# Reshaping a nanobody against a bacterial cupin

An arginine stands on a strand of this target, a bacterial cupin type-2 domain-containing protein, with its long, charged side chain among greasy valine, leucine and methionine residues. Our binder is a nanobody aimed at this patch and the neighbouring loops. Every structure and binding change below is computed, not measured, and reflects how a prediction rates each mutant's interface.

Target: MPSQRPGPRSARQPEVCRADAARVLMAGDEMARVYFWTDRLVFSVTEIPPGGRSSRDPGHKGADEVAYVIKGTLVIEFPKLQRWEHLGPGDAIVIPENQPHTAINPGGELAVSVWATAPQLGYEIEDLTGVPSPKGDS

Starting nanobody: QVQLQESGGGLVQAGGSLRLSCAASAAIFSSSIMGWYRQAPGKERAAAAAAISDNNPSAADSVKGRFTISRDNAKNTVYLQMNSLKPEDTAVYYCAAFGLGVDSPAYWGQGTQVTVSS

Numbering runs sequentially along each chain and follows no antibody scheme. Substitutions are always in the nanobody. Each mutant is built on and compared with the reference, the best design so far.

## I52L+S58T

Problem: In CDR2, Ile52 has no steady target contact, while Ser58 hydrogen-bonds to the backbone of target Val24 and Met26 and rests on Leu25. What does I52L+S58T do to the strength of the complex?

Solution: It is predicted to weaken it. No reliable pose emerges, so contacts cannot explain why such conservative changes hurt. The starting design remains the reference.

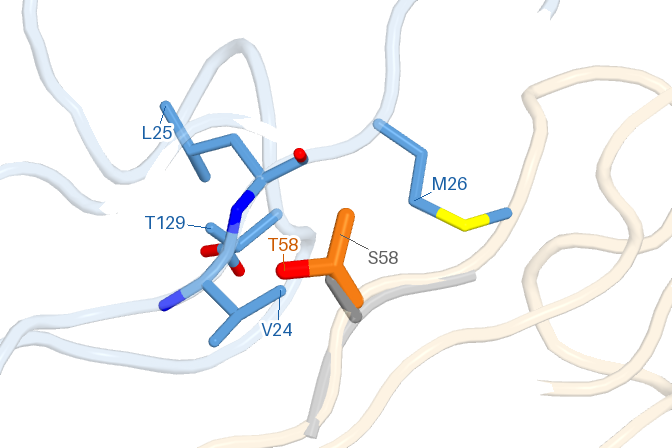
S58T overlaid on the reference pose near target Val24, Leu25 and Met26, with the old side chain gray, the new one orange and target residues blue. Here and below, any dashes link polar atoms that lie close in one sampled model; the discussion ignores those that don't recur across predictions.

## P57T+F98L

Problem: Pro57 in CDR2 makes no lasting contact, and Phe98 in CDR3 lies against target Met31 and Leu110. If the P57T+F98L mutant were made, would it lose grip?

Solution: No, its predicted grip tightens greatly. Thr57 only grazes target Val24, while Leu98 keeps both old partners and adds Glu47. Nanobody Ala50 and Ile52 now reach target Met31 and Asp20 respectively, and nanobody Glu44 forms a salt bridge with target Arg53 as Arg45 leaves that like charge. Removing proline may relax CDR2, and the smaller leucine may allow closer seating. Both substitutions carry forward.

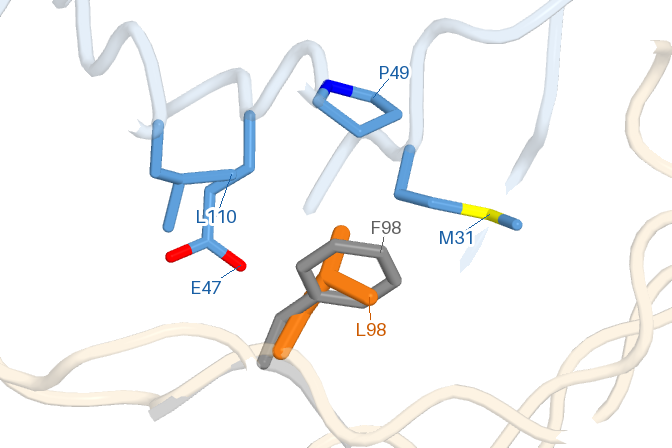
F98L with target Met31, Glu47, Pro49 and Leu110.

## T57R+A59M

Problem: In CDR2, Thr57 brushes target Val24 and Ala59 brushes target Met26. Suppose T57R+A59M were present. Would the nanobody become a poorer binder?

Solution: Yes, a poorer one in the model. Arg57 skims target Val24 and Thr129, and Met59 still hardly meets Met26. The longer side chains seem to add bulk without useful packing, and the reference stands.

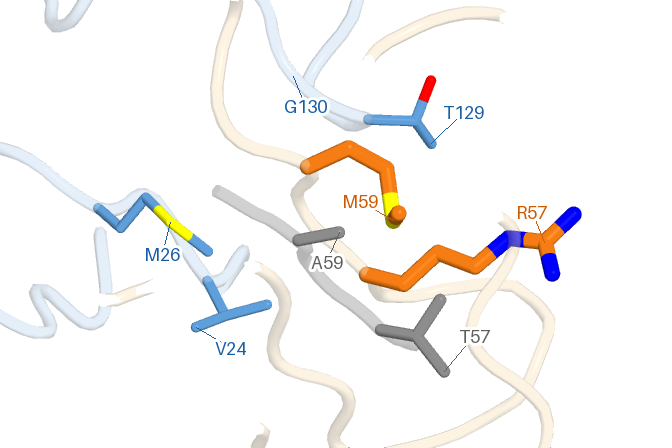
T57R and A59M with target Val24, Met26 and Thr129.

## I52V+D103Y

Problem: Ile52 now nestles against target Asp20, Val24 and Arg33, while Asp103 in CDR3 lightly touches target Lys71. How does I52V+D103Y affect the complex's strength?

Solution: The prediction is much weaker, with no dependable pose. Valine may underfill the space at 52, or losing a negative charge near the lysine may matter. Neither is kept.

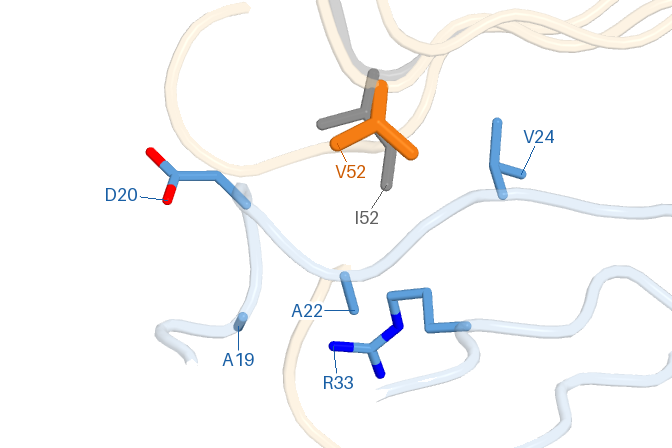
I52V overlaid on the reference pose near target Asp20, Val24 and Arg33.

## V102E+A106V

Problem: In CDR3, Val102 leans on target Ile70 and Ala106 on target Leu110. Would a V102E+A106V mutant lose its hold?

Solution: No, its hold is expected to tighten. Glu102 finds no steady partner, but Val106 spans target Pro50 and Leu110. Nanobody Asn56 and Asp103 gain hydrogen bonds to target Asp20 and Lys71 respectively, while Leu100 loses one to target Arg33. Valine's extra nonpolar surface plausibly helps, though it is not tested alone. This becomes the reference.

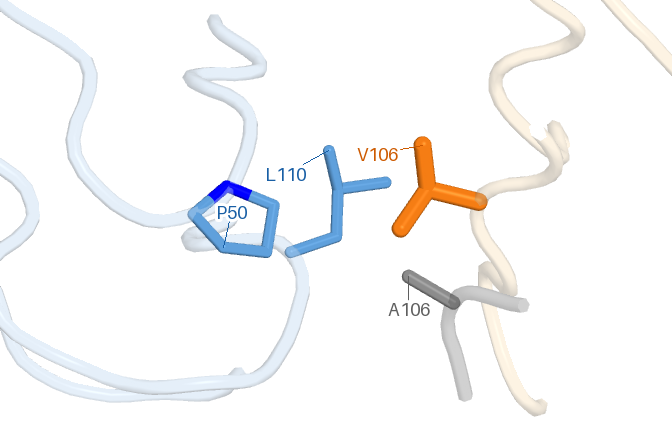
A106V with target Pro50 and Leu110.

## I52T+G99D

Problem: Ile52 sits against target Asp20, Val24 and Arg33, and Gly99 in CDR3 grazes target Glu47 and Leu110. With I52T+G99D, would binding be poorer?

Solution: Yes, far poorer by prediction, and the pose is uncertain. Threonine gives up nonpolar surface, while aspartate could repel target Glu47. The reference is unchanged.

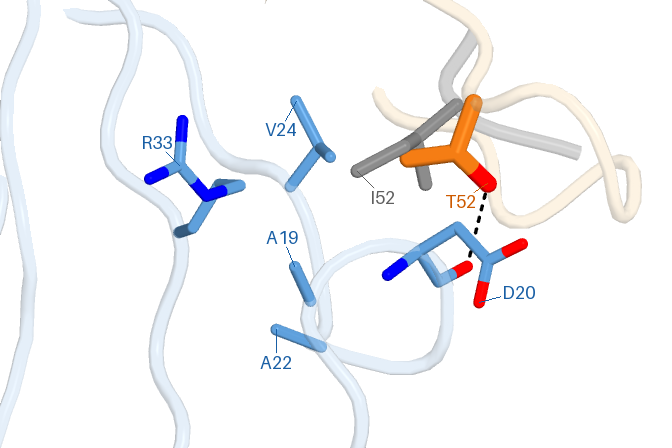
I52T with target Asp20, Val24 and Arg33.

## I33Y+N56S

Problem: Ile33 in CDR1 rests on target Arg33, and Asn56 in CDR2 hydrogen-bonds to the backbone of target Asp20 and Ala22. What does I33Y+N56S do to the complex?

Solution: It sharply weakens the modelled complex, leaving no trustworthy pose. Tyrosine may crowd the arginine, and serine may be too short for asparagine's bonds. Both are dropped.

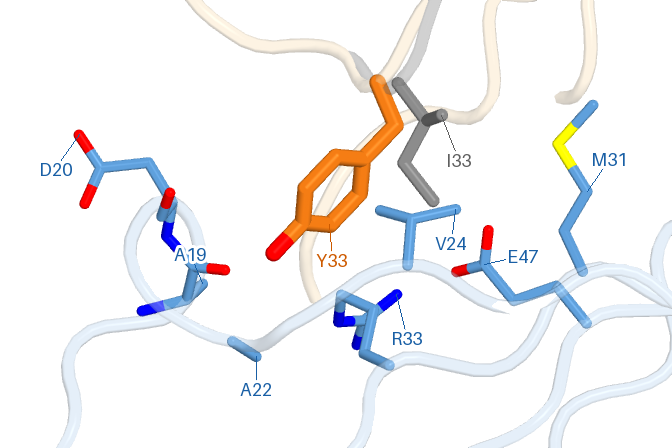
I33Y overlaid on the reference pose near target Val24, Met31 and Arg33.

## G35P+I52T

Problem: Gly35 in CDR1 just reaches target Met31, and Ile52 contacts target Asp20, Val24 and Arg33. If G35P+I52T were made, would the grip loosen?

Solution: Yes, the computed grip loosens greatly, and no pose is convincing. Threonine at 52 is again a suspect, but proline could also distort the nanobody's backbone. The reference stays.

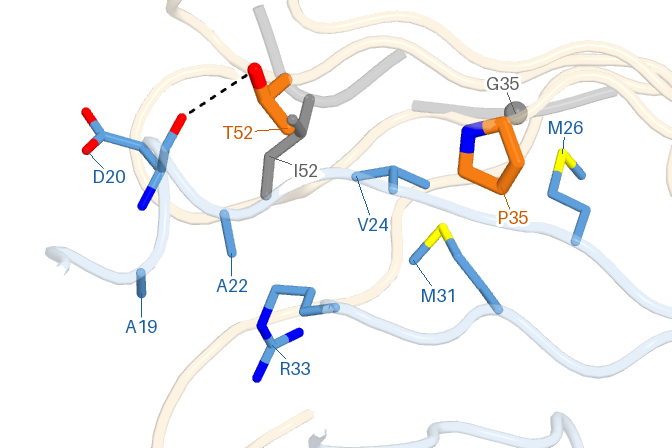
G35P and I52T with target Asp20, Val24, Met31 and Arg33.

## A50I+N56E

Problem: In CDR2, Ala50 touches target Met31, while Asn56 bonds to the backbone of target Asp20 and Ala22. Suppose A50I+N56E were present. Would this be a poorer binder?

Solution: Yes, a much poorer one is predicted, without a settled pose. Isoleucine may not fit alanine's space, and glutamate's charged side chain cannot donate hydrogen bonds to backbone carbonyls. Neither carries forward.

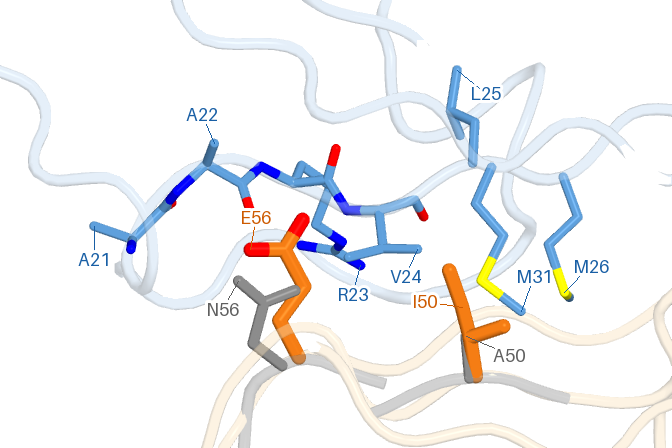
A50I and N56E overlaid on the reference pose near target Ala22, Val24 and Met31.

## I52Y+S58M

Problem: Ile52 lies against target Asp20, Val24 and Arg33, and Ser58 hydrogen-bonds to the backbone of that same valine. What does I52Y+S58M do to binding strength?

Solution: Predicted strength falls steeply, and the pose is unresolved. The ring may be too large, and methionine brings length while removing a hydroxyl. The reference holds.

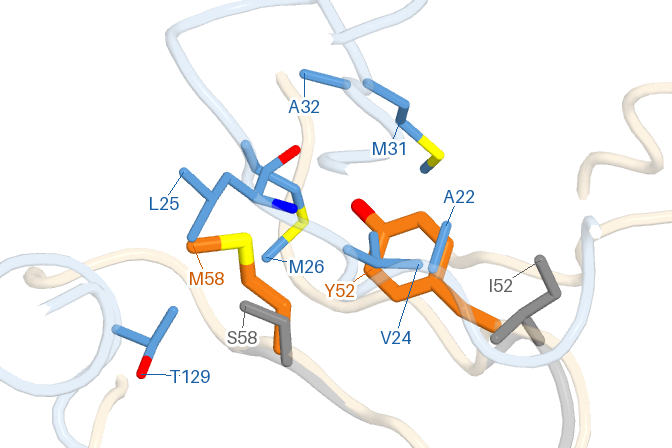
I52Y and S58M overlaid on the reference pose near target Val24, Leu25 and Met26.

## I52F+L100W

Problem: Ile52 touches target Asp20 and Val24 and shares target Arg33 with Leu100 of CDR3. Would an I52F+L100W mutant lose grip?

Solution: Yes, it is expected to lose a great deal, with no credible pose. Aromatic rings can stack on arginine, but these two may lack the room. Both are discarded.

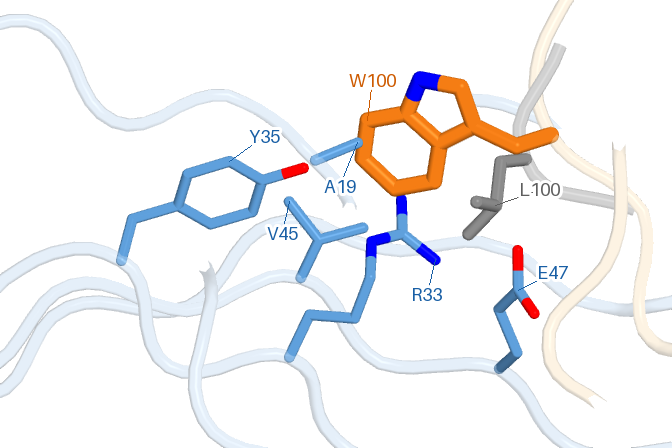
L100W overlaid on the reference pose near target Arg33, Tyr35 and Glu47.

## I52H+L100Y

Problem: Ile52 and Leu100 still both contact target Arg33. Suppose they become rings with polar groups, in I52H+L100Y. Would binding suffer?

Solution: Yes, severely in the model, and the placement is again unreliable. Added hydrogen-bonding ability apparently does not make up for the change in shape. The reference remains.

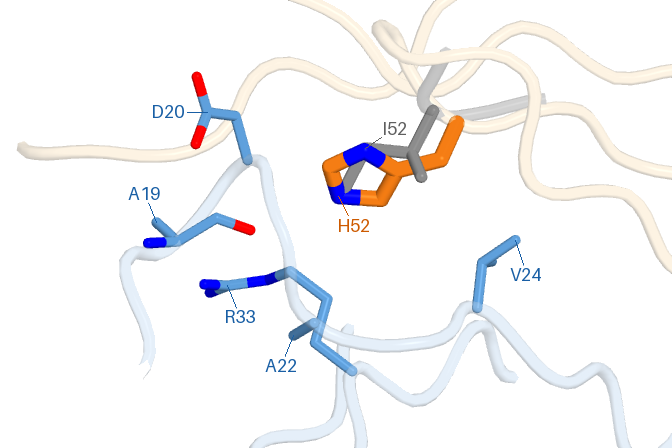
I52H with target Asp20, Val24 and Arg33.

## G35M+I52N

Problem: Gly35 skims target Met31, and Ile52 keeps its contacts with target Asp20, Val24 and Arg33. What does G35M+I52N do to the complex?

Solution: It is predicted to weaken it greatly, with no clear pose. Methionine may overfill glycine's space, and polar asparagine may suit target Val24 poorly. Neither is retained.

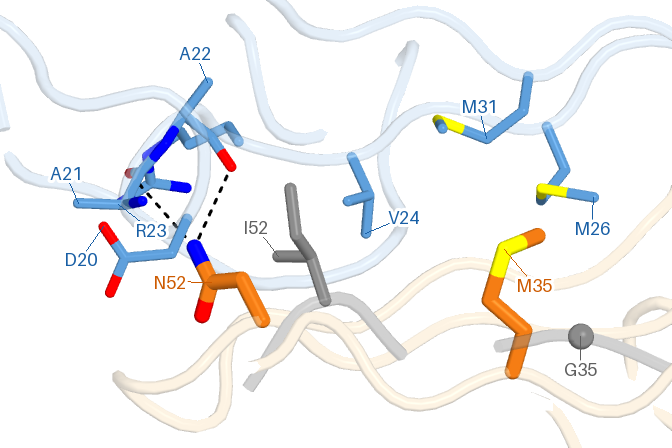
G35M and I52N with target Asp20, Val24 and Met31.

## I52L+S58T, revisited

Problem: The reference now carries P57T+F98L+V102E+A106V. Ile52 meets target Asp20, Val24 and Arg33, and Ser58 bonds to target Val24's backbone. Would I52L+S58T loosen its grip?

Solution: No, the predicted grip tightens. Leu52 contacts target Asp20 and Val24, while Thr58 lies along Val24, Leu25 and Met26, probably helped by its extra methyl. Nanobody Asn56 trades its bond to target Asp20 for packing on Arg23, and a backbone bond from nanobody Ala47 replaces Arg45's salt bridge to target Asp29. This pair hurt the starting design, so the intervening substitutions may have reseated CDR2 in a way that accommodates it. Both carry forward.

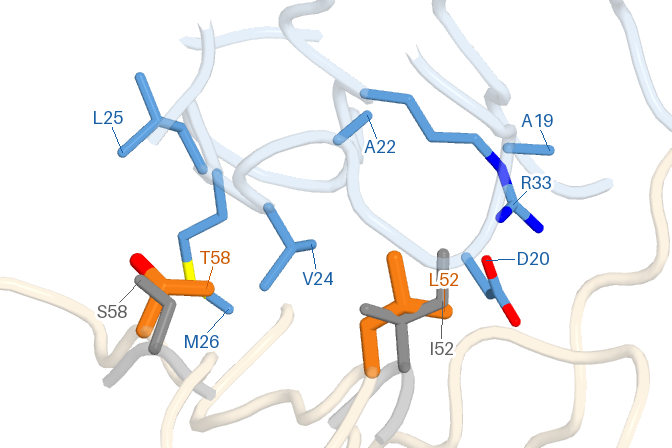
I52L and S58T with target Asp20, Val24, Leu25, Met26 and Arg33.

## L100I+S104F

Problem: In CDR3, Leu100 contacts target Arg33 and Glu47, while Ser104 touches target Lys71 and bonds to it through its own backbone. With L100I+S104F, would the nanobody be a poorer binder?

Solution: No, a better one is predicted. Ile100 reaches target Ala19, Asp20 and Arg33 and forms a backbone hydrogen bond to the arginine. Phe104 keeps the Lys71 bond and covers target Val112, although Leu98 loses contact with target Glu47. Both new side chains plausibly improve packing, and both are kept.

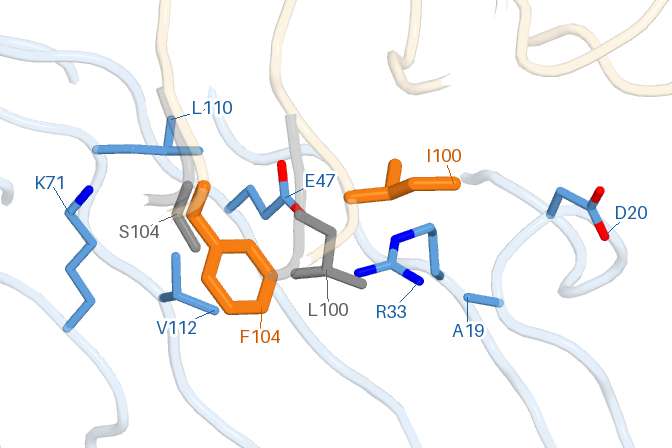
L100I and S104F with target Ala19, Asp20, Arg33, Lys71 and Val112.

## The final design

The best design carries I52L+P57T+S58T+F98L+L100I+V102E+S104F+A106V. Its modelled interface is confident and rates far above the starting one.

Final nanobody: QVQLQESGGGLVQAGGSLRLSCAASAAIFSSSIMGWYRQAPGKERAAAAAALSDNNTTAADSVKGRFTISRDNAKNTVYLQMNSLKPEDTAVYYCAALGIGEDFPVYWGQGTQVTVSS

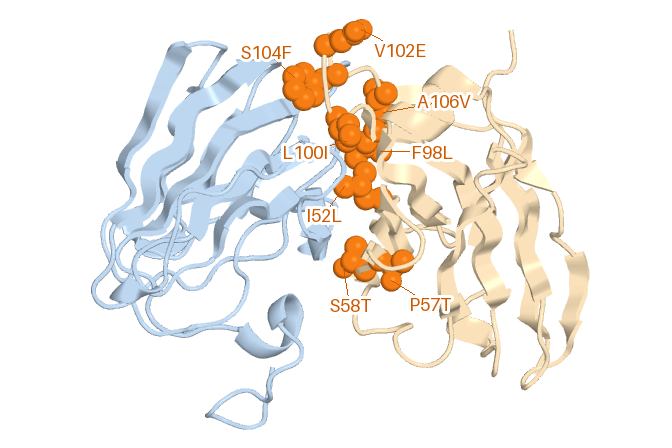
The final complex, with the target pale blue, the nanobody pale orange and side chains that differ from the start as orange spheres.

## What this target wants

The predictions favor branched aliphatic side chains around target Arg33, supplied by nanobody Ile33, Leu52 and Ile100. Along target Ala22 to Met26, they favor compact polar residues that can hydrogen-bond: Asn56, Thr57 and Thr58.

Nonpolar contacts cover much of the rest. Nanobody Ala50 and Leu98 meet target Met31, Leu98 and Val106 share target Leu110, and Phe104 covers target Val112. The backbone at nanobody positions 103 and 104 holds target Lys71, while framework Tyr37 and Trp108 rest on target Pro49.

The predictions disfavor mutants with rings at 33, 52 or 100, smaller or polar residues at 52, replacements for Gly35, Ala50, Asn56 or Gly99, tyrosine at 103, or long side chains at 57 to 59. Every substitution comes paired with another, so these preferences are inferences, and they can shift as the surrounding sequence changes.